Researcher: A tryptophan sits on a helix of our target, a bacterial acylphosphatase, beside the edge of a β-sheet. The binder is a nanobody, and both chains are numbered sequentially.

Target: MVARVFVSGFVQNVGYRQFVKRIAYETGLNGWVRNLSDGRVESLFSGSRDEIEKAIEECWKGPFLSEVESVNVQWEKAEKELGSFEIL

Starting binder: QVQLQESGGGLVQAGESLRLSCAASGGTVSSYVYGWFRQAPGKEREFVASIFRSGTALYAMDFVKGRFTISRDNSKNTLYLQMNSLKPEDTAVYYCAATDLDNISRHPGFWDYWGQGTQVTVSS

This is the structural model for those sequences.
């Protein structure tokens, strides 16, 4: 399964992307994470539903220096296999 | 537009359980994201839990998730909050809220529709 997750709040320049990569490693997810120009962080998670749901819950908590205000989740069909998890 | 009505509040002793219900009606009710907020006397309305259309649930705090469980029955257009191991500090008016964006926010101002609330009182 694939989910696209957008996180809003005080989430850039606080170690958020490294935090998401660590979550992906710990849960076994592939995909990527990037900062958006509007201040959000966007992640694409590829894996099982259970693993993706755990990652969403961790994104809601965020790393220590962050203040997560909102989370948007869009479930998508897996059209491409992703072999790793990358910071873009 | 959706209309929301909470029920299931009441007076209980610490350690007991309650299940709150929120009946949703009107419009395209299946297209909304729903959540629970609460407001203790003299405090701001605060986020408790919410659930995406997909069924993924987010909670205000880890220990709230361990005691509280949000769920949704789409066939009945009803949102539930199961509250276990209740404590006096859980005493508050509990509100059901909805928004037509697939987005969960901690801030009450991002939610479009609200119920009237149901009182939960937990005595020691």
């Amino acid at each position: 399964m694939v989910a696209r997750v957008f996180v809003s709040g005080f989430v850039q320049n606080v170690g958020y992307r490294q935090f998401v990569k660590r979550i992906a490693y710990e849960t076994g997810l592939n995909g990527w994470v990037r900062n958006l120009s509007d201040g959000r962080v966007e992640s694409l998670f590829s894996g099982s539903r259970d693993e993706i749901e755990k990652a969403i819950e961790e994104c809601w908590k965020g790393p220590f220096l962050s203040e997560v205000e909102s989370v948007n989740v869009q479930w998508e069909k897996a059209e491409k296999e992703l072999g790793s998890f990358e910071i873009l | 537009q959706v209309q929301l009505q909470e029920s299931g509040g009441g007076l209980v002793q610490a350690g007991e359980s309650l299940r709150l219900s929120c009946a949703a009606s009107g419009g395209t009710v299946s297209s909304y994201v729903y959540g629970w907020f609460r407001q203790a006397p003299g405090k701001e309305r605060e986020f408790v839990a919410s659930i995406f259309r997909s069924g993924t649930a987010l909670y205000a705090m880890d220990f709230v998730k361990g005691r509280f469980t949000i769920s949704r029955d789409n066939s009945k257009n009803t949102l539930y909050l199961q509250m276990n191991s209740l404590k006096p500090e859980d005493t508050a008016v509990y509100y059901c809220a909805a928004t037509d964006l697939d987005n969960i926010s901690r801030h009450p101002g991002f939610w479009d529709y609200w119920g009237q609330g149901t009182q939960v009182t937990v005595s020691s």

Modeller: That is the target's Trp60. Every structure and outcome here comes from computation, and no affinity is measured. Edits are to binder residues, and each variant is compared with the reference, the best design so far.

Researcher: Take isoleucine in place of Leu101, a CDR3 residue with no steady target contact.

Modeller: The edit is computed to be favorable and enters the reference. Ile101 only grazes the target's Asn72, so its branching near the backbone may help by steadying the loop.

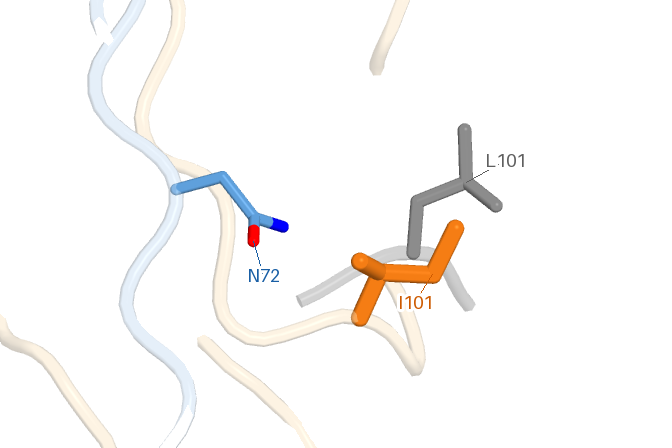
Isoleucine in place of Leu101 near Asn72, with the old side chain gray, the new one orange and target residues blue. In every panel, a dashed line is a polar contact in that particular model; the discussion ignores those that don't recur across predictions.

Researcher: What about serine in place of both Thr56 and Ile104, and glycine in place of His107? In CDR2, Thr56 hydrogen-bonds to the target's Glu53. In CDR3, Ile104 lies against Trp60 and pairs backbones with Val71, while His107 touches and hydrogen-bonds to Glu69.

Modeller: Together they are computed to be strongly unfavorable, with no reliable pose. Lost nonpolar bulk and a looser loop are plausible causes, but the edits cannot be separated.

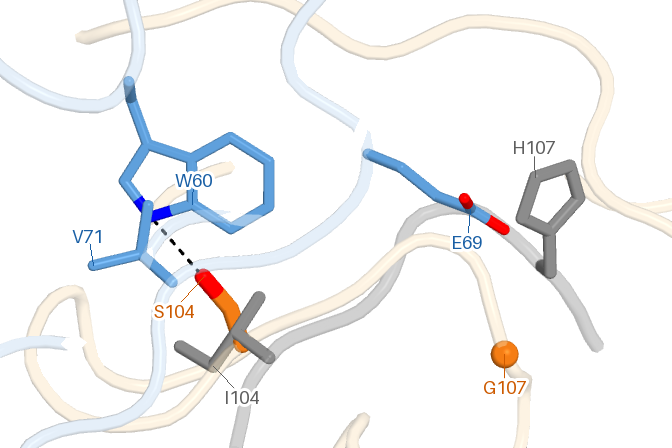
Serine in place of Ile104 and glycine in place of His107, with the target's Trp60, Glu69 and Val71.

Researcher: And tyrosine in place of CDR2's Ser54, whose backbone hydrogen-bonds to the target's Arg49?

Modeller: That is computed to be highly unfavorable. Tyr54 meets the target's Lys54 and Glu57, but the binder loses its Phe52, Thr56 and Asn103 contacts with Val71, Glu53 and Asn72, respectively. The large ring probably displaces its neighbors.

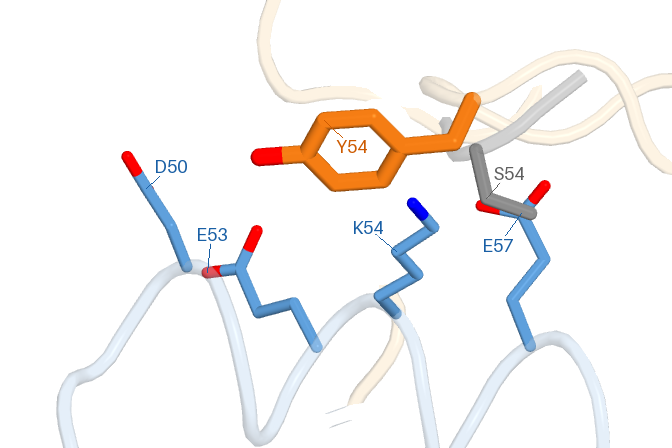
Tyrosine in place of Ser54 near the target's Glu53, Lys54 and Glu57, with the old binder laid onto the new pose.

Researcher: Suppose we put serine in place of Thr56, tyrosine in place of Ile104 and aspartate in place of Ser105, which hydrogen-bonds to the target's Ser70.

Modeller: No dependable pose emerges from this variant, which is computed to be very unfavorable. Tyrosine may crowd Trp60, or aspartate may repel the target's Glu69.

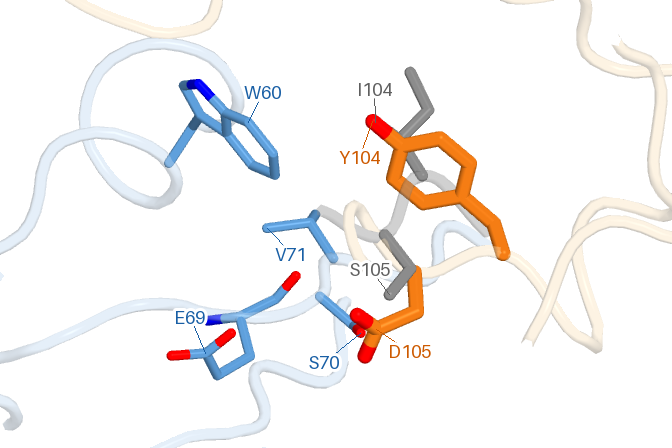
Tyrosine in place of Ile104 and aspartate in place of Ser105, laid onto the earlier pose beside the target's Trp60, Glu69, Ser70 and Val71.

Researcher: How does lysine in place of Arg106 fare? This CDR3 arginine rests on the target's Trp60 and hydrogen-bonds to the backbones of Val68 and Glu69.

Modeller: It is computed to be unfavorable. Lysine keeps those contacts and adds a salt bridge to the target's Glu67, so the contacts do not explain the decline.

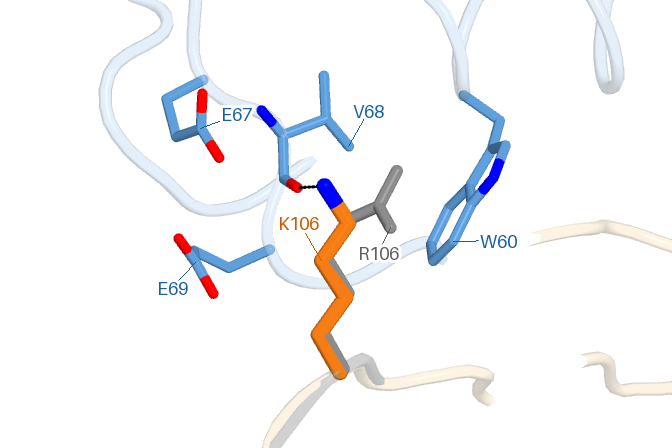
Lysine in place of Arg106, with the target's Trp60, Glu67, Val68 and Glu69.

Researcher: Consider arginine in place of Tyr59, leucine in place of Ile101 and proline in place of Asn103. Tyr59's backbone hydrogen-bonds to the target's Trp60, and the other two touch Asn72.

Modeller: The set is computed to be markedly unfavorable, leaving the pose uncertain. It undoes the earlier gain at 101, and proline could distort CDR3, though no single cause is isolated.

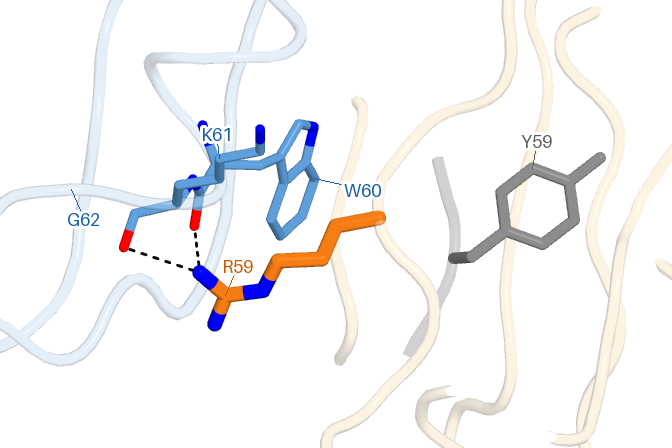
Arginine in place of Tyr59, with the target's Trp60, Lys61 and Gly62.

Researcher: What about just serine in place of Asn103, against the target's Asn72?

Modeller: This is computed to be neutral, so the reference stands. Serine keeps that contact, although the binder's His107 loses its hydrogen bond to Glu69. Neither that bond nor the asparagine amide seems essential.

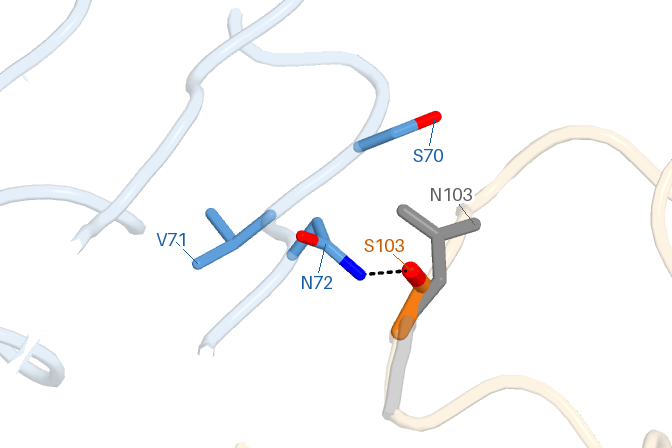
Serine in place of Asn103, with the target's Ser70, Val71 and Asn72.

Researcher: Now asparagine in place of Thr56, phenylalanine in place of Ile104 and leucine in place of Ser105, at the contacts with the target's Glu53, Trp60, Val71 and Ser70?

Modeller: That combination is computed to be strongly unfavorable and yields no trustworthy pose. Leucine lacks the hydroxyl that meets Ser70, and the ring may fit poorly, but any of the three could be responsible.

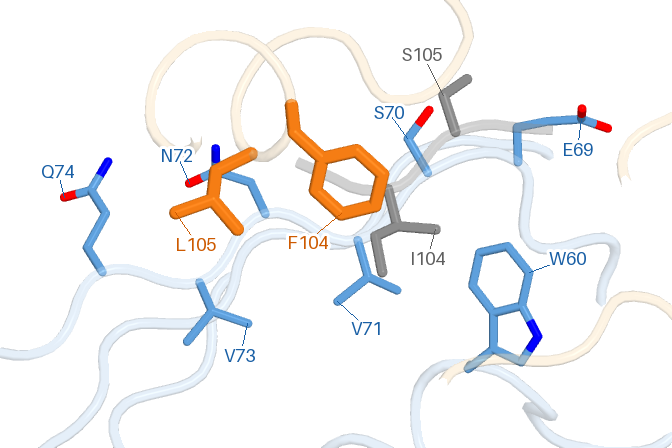
Phenylalanine in place of Ile104 and leucine in place of Ser105, laid onto the earlier pose near the target's Trp60, Ser70 and Val71.

Researcher: Take valine in place of Ile104 alone, where it meets the target's Trp60 and Val71.

Modeller: Removing that one carbon is computed to be very unfavorable. Valine keeps both contacts, but the pose shifts. The binder's Ser50 and Phe52 reach Trp60, while Phe47 leaves it and Phe52 leaves Val71 and Val73. Valine may be too short to fill the space.

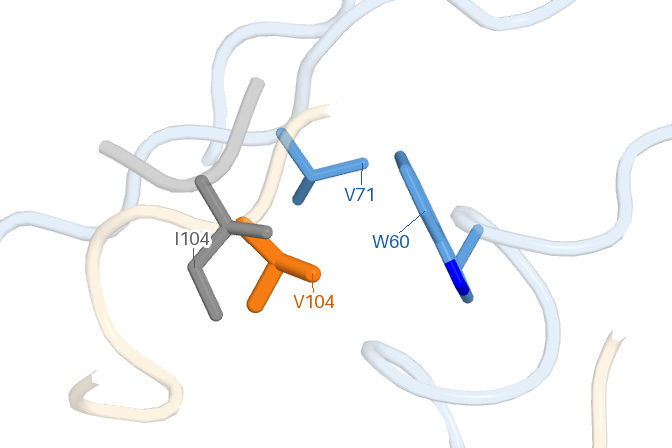
Valine in place of Ile104, with the target's Trp60 and Val71.

Researcher: And lysine in place of Arg53, a CDR2 residue without a lasting target contact?

Modeller: This one is computed to be favorable and is carried forward. Lysine makes no steady contact either, so the interface offers no explanation.

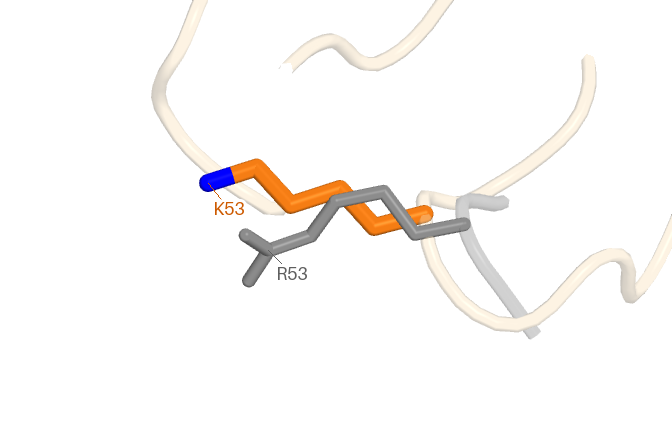
Lysine in place of Arg53, with no target residue close enough to draw.

Researcher: What of lysine in place of Leu58, leucine in place of Ile104 and serine in place of Asp112? Leu58, in CDR2, lies against the target's Glu57 and Trp60, Ile104 meets Trp60 and Val71, and CDR3's Asp112 has no steady partner.

Modeller: The trio is computed to be favorable and joins the reference. Lys58 touches Trp60 and hydrogen-bonds to the backbones of Trp60 and Val68. Leu104 keeps its backbone pairing and nestles against both Trp60 and Val71, while Ser112 stays unengaged. The pose shifts, bringing the binder's Ser50 and Phe52 onto Trp60 and breaking Thr56's bond to Glu53. Valine gave a similar shift, so the new bonds or snugger packing are likelier reasons, though credit cannot be divided.

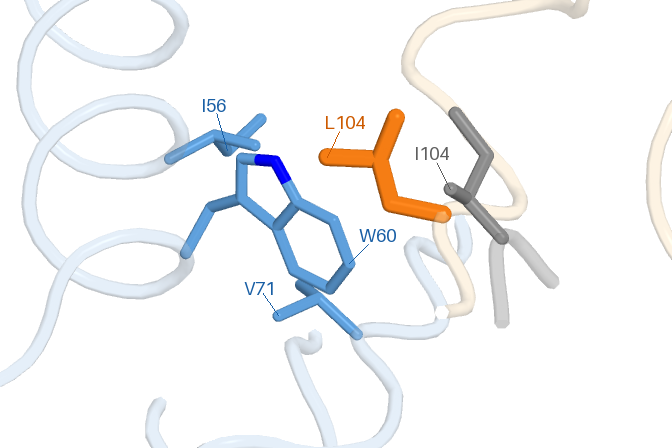
Leucine in place of Ile104, with the target's Ile56, Trp60 and Val71.

Researcher: Next is isoleucine in place of Arg106, which now touches the target's Glu69 and pairs with its backbone.

Modeller: It is computed to be neutral and is not kept. Both contacts persist, suggesting that this pose needs the backbone here more than the charge.

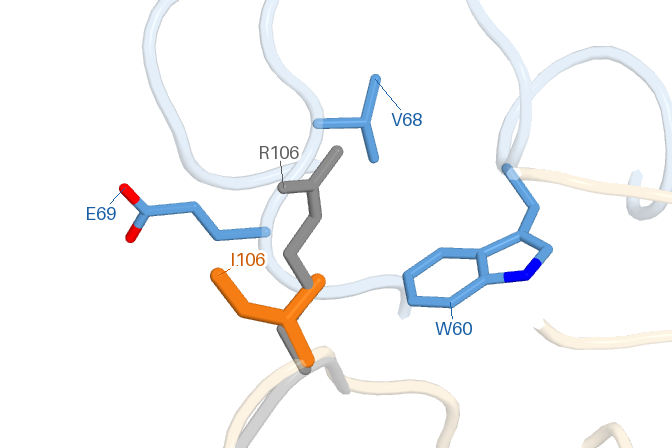
Isoleucine in place of Arg106, with the target's Trp60, Val68 and Glu69.

Researcher: And asparagine in place of His107, which now only brushes the target's Glu69?

Modeller: The effect is computed to be negligible, so histidine stays. Asparagine's contact is just as faint, and probably contributes as little.

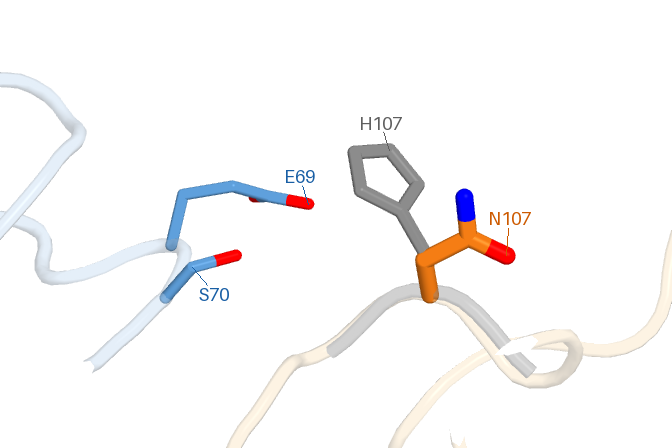
Asparagine in place of His107, with the target's Glu69 and Ser70.

Researcher: Try serine in place of Asp100, isoleucine in place of Arg106 and alanine in place of Phe110. Of these CDR3 residues, only Arg106 has a steady target partner, Glu69.

Modeller: This variant is computed to be favorable and becomes the reference. Ile106 keeps the Glu69 contacts, and the other two gain none. Since isoleucine alone is neutral, the benefit probably involves the others, perhaps through loop shape or less negative charge near an acidic site.

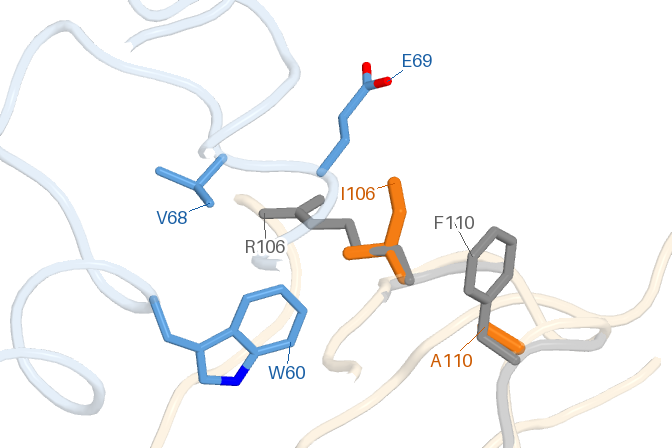
Isoleucine in place of Arg106 and alanine in place of Phe110, with the target's Trp60, Val68 and Glu69.

Researcher: In this background, what about asparagine in place of His107, which skims the target's Glu69 and Ser70?

Modeller: Again it is computed to be neutral and is left out. Asparagine has no steady contact, so those light touches appear dispensable.

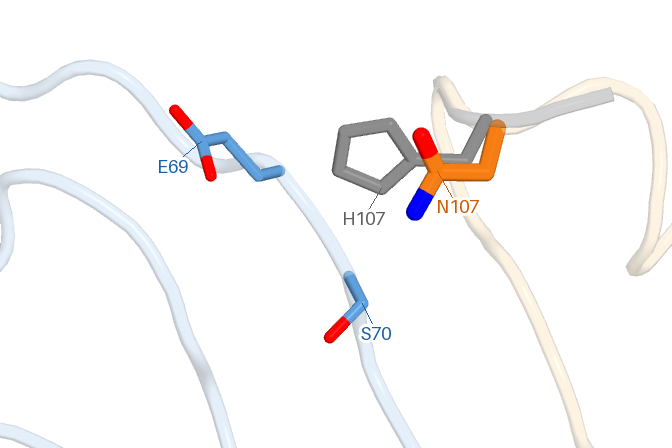
Asparagine in place of His107 in the updated reference, near the target's Glu69 and Ser70.

Researcher: Consider proline in place of Ser50, glutamine in place of Ser105 and leucine in place of Ile106. CDR2's Ser50 hydrogen-bonds to the target's Trp60, Ser105 to Ser70 and Glu69's backbone, and Ile106 pairs with Glu69.

Modeller: These are computed to be highly unfavorable, with no credible pose. Proline removes a hydroxyl and may strain the binder's strand, while glutamine may be too long. Their effects remain entangled with leucine's.

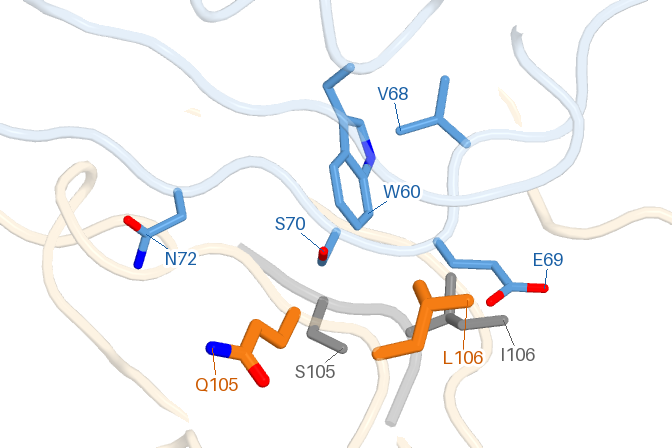
Glutamine in place of Ser105 and leucine in place of Ile106, with the target's Trp60, Glu69 and Ser70.

Researcher: Which design comes out best?

Modeller: The one with Lys53, Lys58, Ser100, Ile101, Leu104, Ile106, Ala110 and Ser112. Its predicted interface is confident and far more favorable than the starting one.

Final binder: QVQLQESGGGLVQAGESLRLSCAASGGTVSSYVYGWFRQAPGKEREFVASIFKSGTAKYAMDFVKGRFTISRDNSKNTLYLQMNSLKPEDTAVYYCAATSIDNLSIHPGAWSYWGQGTQVTVSS

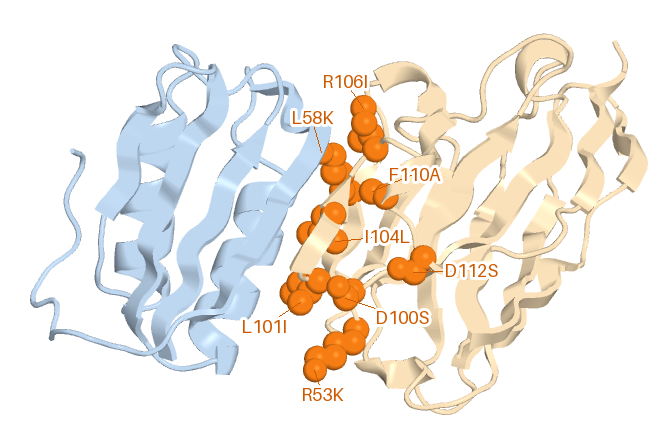
The final complex, with the target pale blue, the binder pale orange and side chains that differ from the start as orange spheres.

Researcher: So what does this target want from a binder?

Modeller: The predictions favor surrounding its Trp60 with aromatic Phe47 and Phe52, aliphatic Leu104, a hydroxyl from Ser50, and Lys58, which also reaches the target's backbone. Along the sheet edge, they favor backbone pairing from binder positions 102, 104 and 106 to the target's Val73, Val71 and Glu69, with a small hydroxyl at 105 for Ser70. On the helix, small polar Ser54 and Thr56 meet the target's Glu57, and Ile101 covers Glu53 and Ile56.

Binder positions 103, 106 and 107 tolerate some change. The predictions argue against valine at 104, tyrosine at 54 and, in the earlier pose, lysine at 106. Rings at 104, replacements for Ser105 and prolines at 50 or 103 are also suspect, though they appear only alongside other edits.